Substitutions in an antibody Fv designed against ExbD/TolR

The target is the biopolymer transport protein ExbD/TolR from Microseira wollei.

Target sequence: MTVTIDSQGELAVNRESIGLEALEGAVQKLRKPDQELLIVLNADKAVNHGQVVQVMDKLRRIEGAKLAIATQKP

Starting Fv, with heavy (H:) and light (L:) chains each numbered sequentially: VH: EVQLVESGGGLVQPGGSLRLSCAASGFTFRNSYIHWVRKAPGKGLEWVARIYIKSGSTRYADSVKGRFTISADTSKNTAYLQMNSLRAEDTAVYYCSREGNFYVPGLDYWGQGTLVTVSS VL: DIQMTQSPSSLSASVGDRVTITCRASQDIELFLAWYQEKPGKAPKLLIYSVNKLQSGVPSRFSGSRSGTDFTLTISSLQPEDFATYYCQQLPSYPLTFGQGTKVEIK

Predicted starting complex, target first:
Amino acid sequence: MTVTIDSQGELAVNRESIGLEALEGAVQKLRKPDQELLIVLNADKAVNHGQVVQVMDKLRRIEGAKLAIATQKP
Amino acid sequence: EVQLVESGGGLVQPGGSLRLSCAASGFTFRNSYIHWVRKAPGKGLEWVARIYIKSGSTRYADSVKGRFTISADTSKNTAYLQMNSLRAEDTAVYYCSREGNFYVPGLDYWGQGTLVTVSS
Amino acid sequence: DIQMTQSPSSLSASVGDRVTITCRASQDIELFLAWYQEKPGKAPKLLIYSVNKLQSGVPSRFSGSRSGTDFTLTISSLQPEDFATYYCQQLPSYPLTFGQGTKVEIK
């Protein structure tokens, strides 16, 4: 699944807009029982660094999750 | 320092059984995924099984399903591979490995391996 | 099952050469591709995870790239300690699968 933070700092899970506090629940609902929980994080390079850290901290708390960070070009 | 130490390999006849051990130290065992991976002579790496220690959830390769059982004892920080109905094609060096944390998707630490030889 | 097709099966090279190893996934695996190095009598060692992220202690002459389902490991200037067998691995789907390996030998 893909978590995105756009140039305005808006957060989405698989292109569905979501707030930071709902992020863990949204990821858990998309979890598939026969697969590893693998998350691609796409953050616009203009995004506030503290927001990226906050998103990663929320995702890190999800049991068994693994992260790959993608680089976005403008 | 992360360490994984395999033991229990040896020579066994076809149809026999063997139990491998993987003693772990230097990390929180309960929160880990532990894998067995094997390398047969003249062959590449083949994933065999894994366990998530906290839940006991297991997965197996089709080639070993029904014959091998992965398990763990959290009081001993040790994972096991019970191998039953052994066949000649199960001859390999068996490695245990750990999945990396959230930031490192991969098998980041490996033991030195233990040799299993299945021969009449 | 996701098959990982690795090429070449072996290659011979000299110290200082640029070496390229490719790996093709039979299905989309996104960024969840790892590379391992194996030397005779030693356990495999994680080199690269997430296509292009170097594991701690891995020299910068190792790099990885992706184009769709095609993945590449590059050694920019081969060193004597790099003569080994290299494996790619996919993580998204059970059973986890490795490429068949590429043996890099001294010329």

All structures and binding outcomes here are computed predictions about the interface, and none has been tested by experiment.

Does a mutant with G to V at position H:100, F to K at position H:102 and L to W at position L:31 have impaired binding? Yes, predicted binding is severely impaired, and the starting design remains the running best.

Originally, H:F102 rests against target L59, R60, A65, K66 and L67, and its backbone hydrogen-bonds to that of L67. H:G100 grazes target K66, and L:L31 lies on target A68 and A70. The mutant cannot be placed reliably on the target, so its contacts are unknown. Lysine may suit the largely nonpolar patch poorly, and valine and tryptophan may crowd their sites, but these effects cannot be separated.

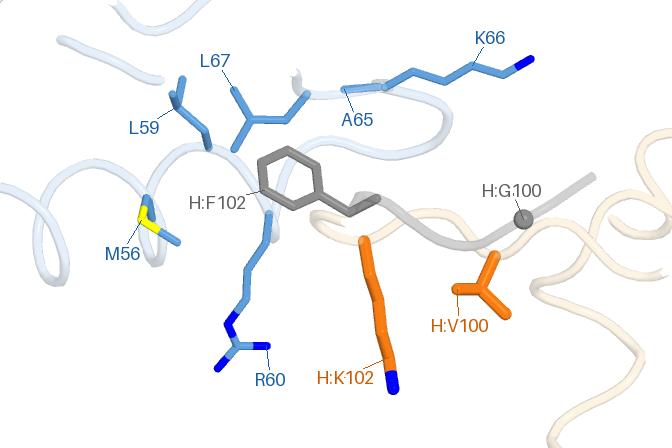
F to K at position H:102 and G to V at position H:100, with old side chains in gray, new ones in orange, and target residues including L59, R60 and L67 in blue. Here and below, any dashes link polar atoms that lie close in one sampled model; the text goes by what most predictions agree on, which may be fewer bonds.

Does F to I at position L:32 retain, exceed or fall short of the binding of the running best? It is predicted to fall short, so phenylalanine stays.

The ring in CDR-L1 covers target strand residues L38, I39, V40 and A68, whereas isoleucine reaches only L38 and A68. Heavy-chain contacts also shift: target E63, for example, loses its bonds to H:Y52 and H:K54 and gains one to H:S55. Both side chains are hydrophobic, so the ring's breadth is the likely advantage.

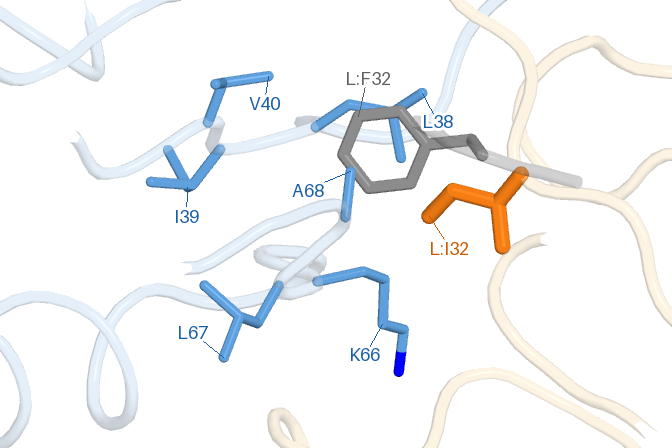
F to I at position L:32, with target residues including L38, I39, V40 and A68.

After Y to Q at position H:103, P to V at position H:105 and P to G at position L:92, how well does the antibody bind? Better than before, by prediction, and all three substitutions enter the running best.

H:Y103 leans on target R60, while glutamine only brushes M56, R60, L67 and I69. Valine at H:105 skims target K66 and L67 as proline does, and glycine at L:92 gives up most of the contact with target L38. Elsewhere, H:Y33 gains packing against target K66 as H:F102 loses it, and H:E99 no longer sits near the like charge of target E36. Removing prolines may let the loops settle and ease that repulsion, though no single substitution can take the credit.

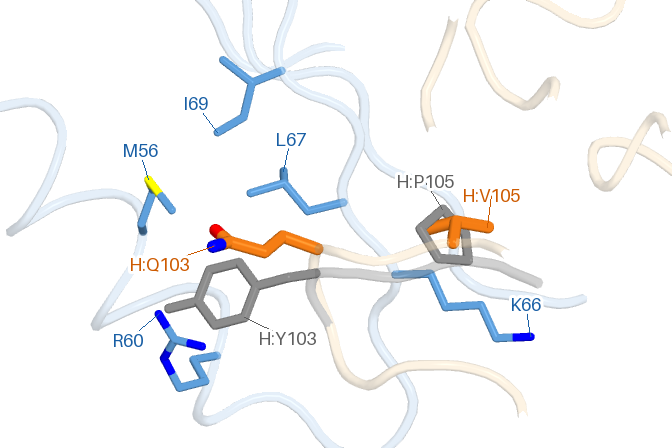
Y to Q at position H:103 and P to V at position H:105, with target M56, R60, K66, L67 and I69.

Does K to H at position L:53 impair binding? No, predicted binding is about the same, and the running best keeps lysine.

This CDR-L2 lysine makes only glancing contact with target I69 and T71. Histidine settles against I69, but that added packing apparently brings no net benefit.

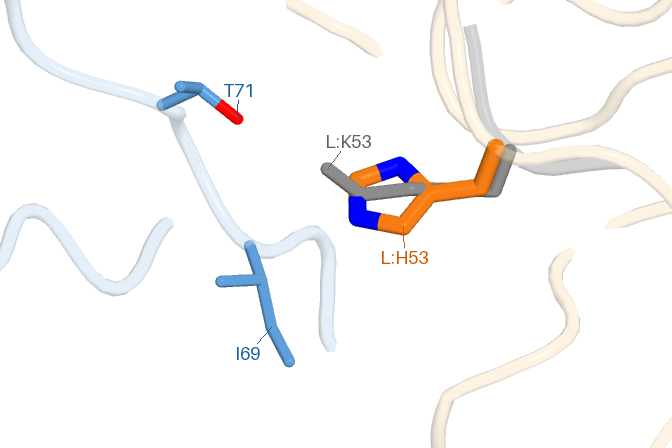
K to H at position L:53, beside target I69 and T71.

Does a mutant with Q to I at position H:103, F to I at position L:32 and G to F at position L:92 match, exceed or fall short of the running best? Its computed binding falls short, and none of the substitutions is kept.

Light contacts become firmer as H:I103 meets target L67 and L:F92 meets target L38. H:V104 and L:Y94 also gain hydrogen bonds to the target. However, L:I32 holds only target L38, losing V40 and A68. Since that substitution is unfavorable alone, it plausibly contributes here, despite the gains around it.

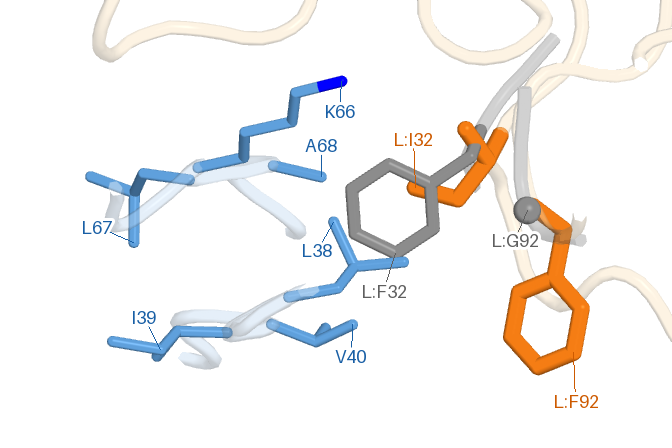
F to I at position L:32 and G to F at position L:92, with target residues including L38, V40 and A68.

How well does the antibody bind after Y to F at position H:52, F to L at position H:102 and L to E at position L:31? It is predicted to bind far less well, and the running best is unchanged.

Beforehand, H:Y52 hydrogen-bonds to target E63, H:F102 nestles among target L59, R60, A65 and L67, and L:L31 covers target A68 and A70. The mutant has no trustworthy modelled arrangement to compare. It removes a hydrogen-bonding hydroxyl, shrinks a hydrophobic anchor and puts a charge where a side chain faced alanines, any of which could matter.

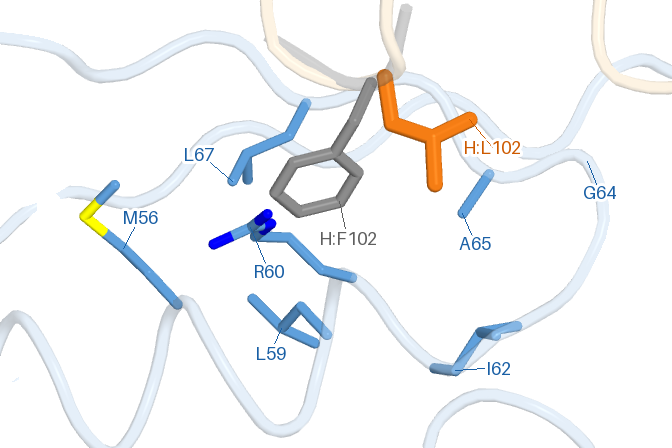
F to L at position H:102, with target residues including L59, R60, A65 and L67.

Does Y to K at position H:33 impair binding? Yes, predicted binding drops sharply, so tyrosine stays.

The CDR-H1 tyrosine lies against target K66. Lysine instead forms a salt bridge with target E36, while the backbones of H:G100, H:N101 and H:V104 gain hydrogen bonds to K66. The lost aromatic packing, or a positive charge placed near K66, may outweigh these gains. A new salt bridge does not guarantee a better interface.

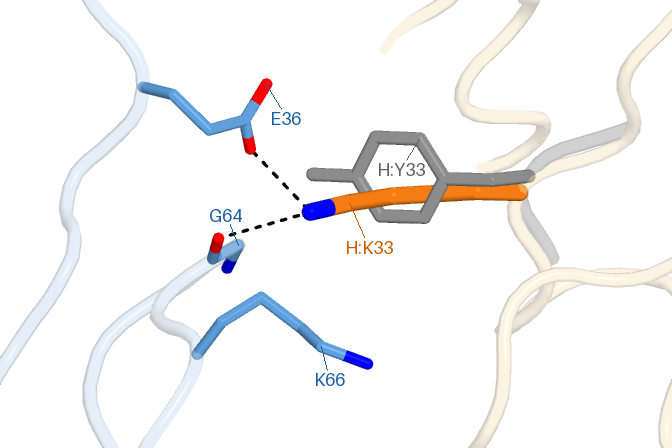
Y to K at position H:33, with target E36, G64 and K66.

Does N to D at position L:52 retain, exceed or fall short of the binding of the running best? It is predicted to exceed it, and this mutant becomes the running best.

Asparagine at this CDR-L2 position has no lasting contact with the target, whereas aspartate hydrogen-bonds to target T71. The side chains are nearly the same size, so the gain probably comes from the carboxylate, a strong acceptor for a donor such as the threonine hydroxyl.

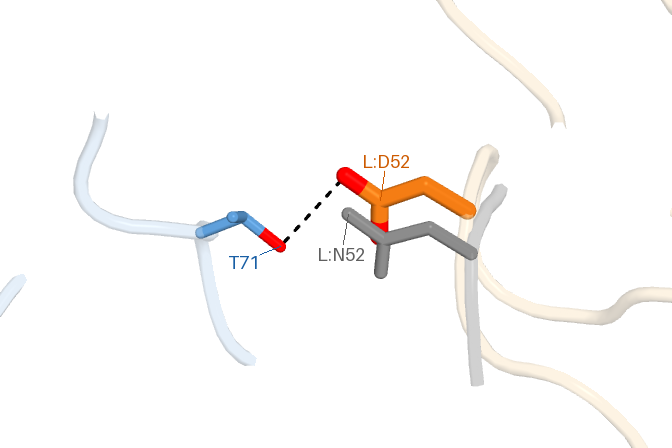
N to D at position L:52, beside target T71.

After Y to R at position H:52, how well does the antibody bind? About as well as before, according to the prediction, and tyrosine is retained.

In the current running best, this CDR-H2 tyrosine only grazes target E63 and G64. Arginine lies along E63 and forms a salt bridge with it. The cost of taking charged groups out of water and fixing a flexible side chain may cancel the attraction.

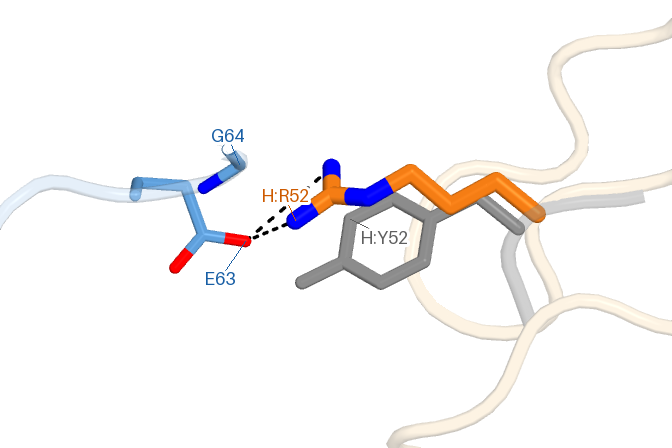
Y to R at position H:52, with target E63 and G64.

Is binding impaired by F to R at position H:102? Yes, the computed loss is large, and phenylalanine stays.

Arginine keeps contact with target R60, which H:Q103 now meets too. It loses the ring's packing with target L59, A65 and L67, along with the backbone hydrogen bond to L67. This single substitution suggests that the ring anchors CDR-H3 on a nonpolar patch and helps hold its backbone against the target strand. The earlier mutants carrying lysine or leucine here fit that reading, although both have other changes.

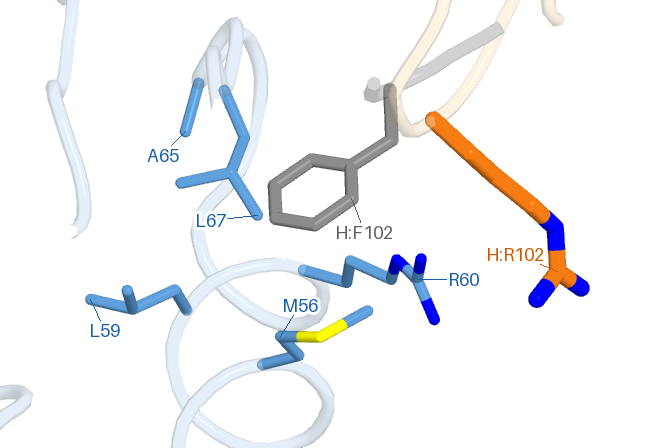
F to R at position H:102, with target M56, L59, R60, A65 and L67.

Does E to I at position L:30 match, exceed or fall short of the running best? Its predicted binding falls short, so glutamate remains.

The CDR-L1 glutamate rests on target V40, which isoleucine hardly reaches. Glutamate can pack through its methylene groups while leaving its charge in water, and the shorter, branched isoleucine may be unable to copy that shape. A nonpolar target residue does not always favor a more hydrophobic partner.

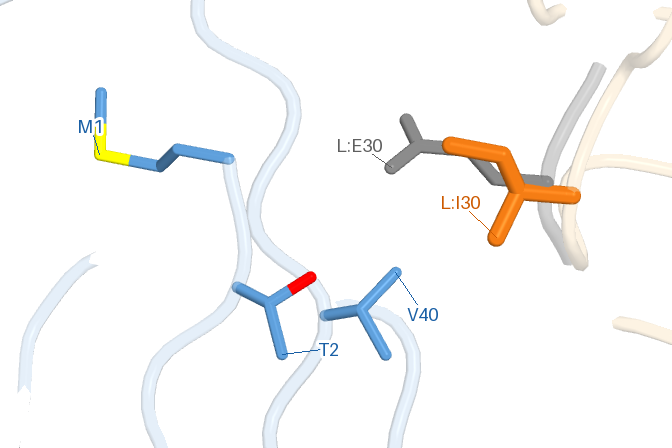
E to I at position L:30, with target M1, T2 and V40.

After R to G at position H:50, L to K at position L:91 and Y to L at position L:94, how well does the antibody bind? Far less well in the prediction, and the mutant is set aside.

In the running best, target E36 has a salt bridge from H:R50 and both packing and a hydrogen bond from L:Y94. Glycine loses contact with the target, and L:L94 shifts to target Q35, with packing and a backbone hydrogen bond. L:K91 trades leucine's faint contact with target L38 for a salt bridge to E36, and H:Y33 and H:R59 gain packing. These replacements seem a poor exchange for the original partners of E36, though the loss cannot be assigned to one substitution.

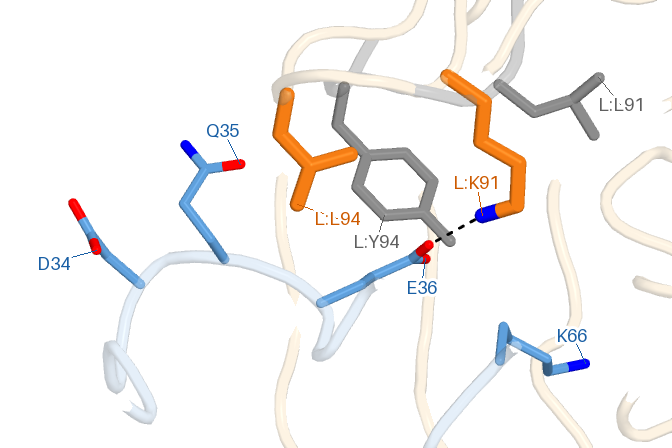
Y to L at position L:94 and L to K at position L:91, with target D34, Q35, E36 and K66.

Does D to K at position L:52 impair binding? Yes, modelled binding is weaker, and aspartate is kept.

Lysine only brushes target T71, so the aspartate's hydrogen bond disappears. Neighboring L:K53, which in this running best hydrogen-bonds to target T71 and the backbone of I69, loses those bonds too. Aspartate thus appears to organize a small polar network that neither asparagine nor lysine supports as well.

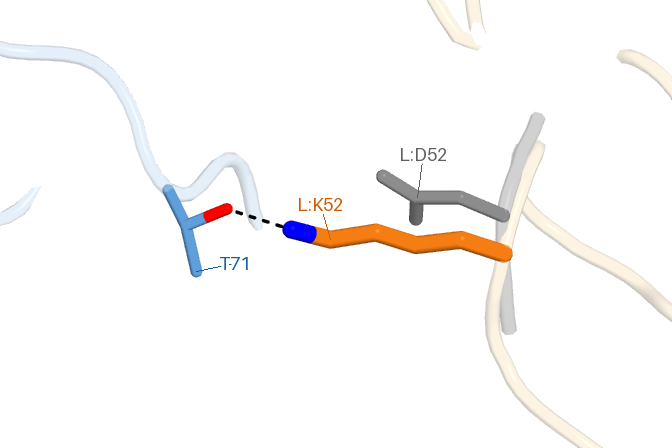
D to K at position L:52, beside target T71.

Does L to E at position L:91 retain, exceed or fall short of the binding of the running best? It is predicted to fall far short, so leucine stays.

Both residues make only marginal contact with target L38, so the contacts do not explain the result. One possibility is that this CDR-L3 position is partly buried within the antibody, where a charge would disturb the binding loops.

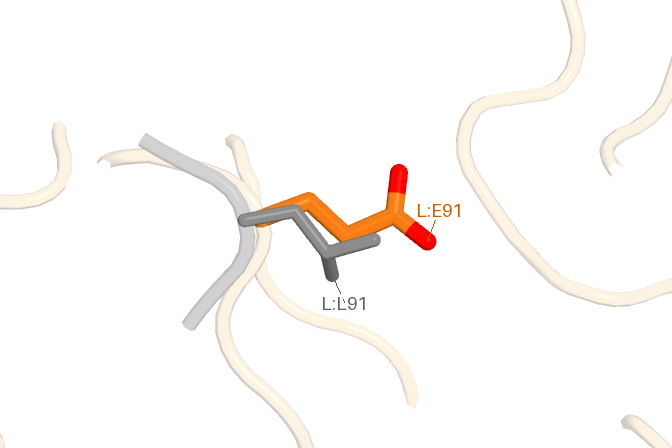
L to E at position L:91, with no target residue close enough to be drawn.

How well does the antibody bind after L to M at position L:91? It is expected to bind about as well as before, and the running best keeps leucine.

Methionine, like leucine, scarcely meets target L38. Its tolerance, set against the result for glutamate, suggests that the position needs nonpolar character more than an exact shape.

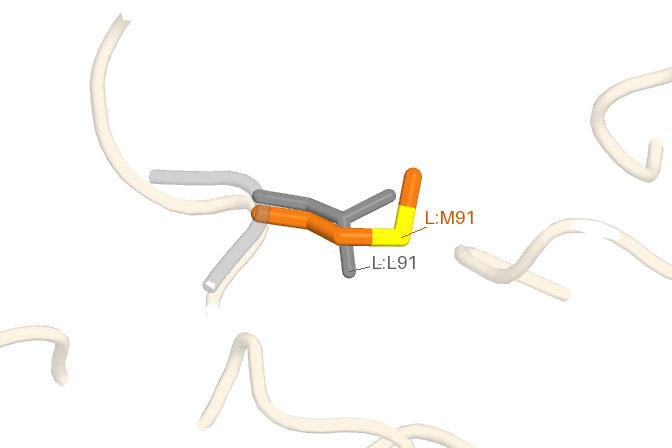
L to M at position L:91, with no target residue near enough to appear.

Does G to A at position H:106 impair binding? No, it improves predicted binding, and alanine joins the running best.

Neither residue has a persistent contact with the target, so direct contacts offer no explanation. Alanine restricts the backbone more than glycine does and may steady CDR-H3 in its binding shape.

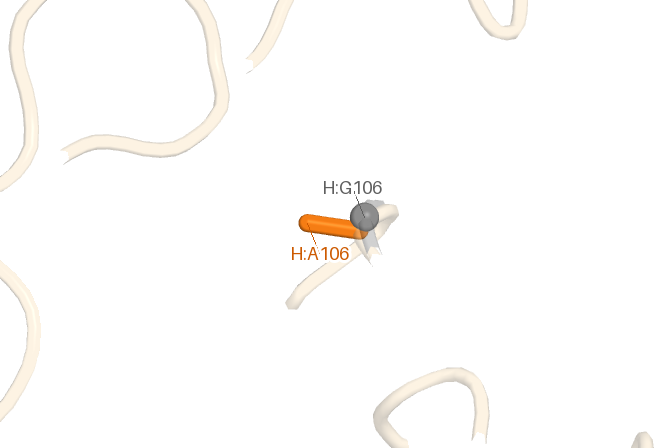
G to A at position H:106, with no target residue within drawing range.

The best design overall is: VH: EVQLVESGGGLVQPGGSLRLSCAASGFTFRNSYIHWVRKAPGKGLEWVARIYIKSGSTRYADSVKGRFTISADTSKNTAYLQMNSLRAEDTAVYYCSREGNFQVVALDYWGQGTLVTVSS VL: DIQMTQSPSSLSASVGDRVTITCRASQDIELFLAWYQEKPGKAPKLLIYSVDKLQSGVPSRFSGSRSGTDFTLTISSLQPEDFATYYCQQLGSYPLTFGQGTKVEIK

It carries Y to Q at position H:103, P to V at position H:105, G to A at position H:106, N to D at position L:52 and P to G at position L:92. Its predicted binding is far better than that of the starting design, and its interface is modelled with confidence.

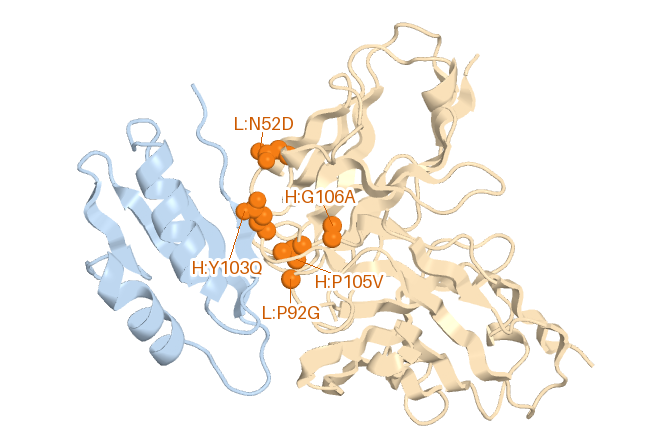
The whole final complex, with the target in pale blue, the antibody in pale orange and side chains that differ from the start as orange spheres.

Against this target, the predictions favor aromatic rings on two largely nonpolar patches. H:F102 covers target L59, R60, A65 and L67 while pairing with the L67 backbone. L:F32 covers target L38, V40 and A68, flanked by L:L31 and L:E30. Around these anchors, they favor matched partners for the polar residues: H:R50 and L:Y94 at target E36, H:Y33 and H:E99 at target K66, H:Y52 and H:K54 at target E63, and L:D52 and L:K53 at target T71. Within the loops, they favor alanine at H:106, leucine or methionine at L:91, and H:Q103, H:V105 and L:G92 as a set.

The predictions argue against replacing the rings at H:102 or H:33 with positive side chains, placing isoleucine at L:30 or L:32, reversing the charge at L:52, or introducing an acid at L:91. Extra salt bridges bring no predicted gain in these mutants, so the better prospects appear to lie in preserving the anchors while refining nearby hydrogen bonds and loop shape.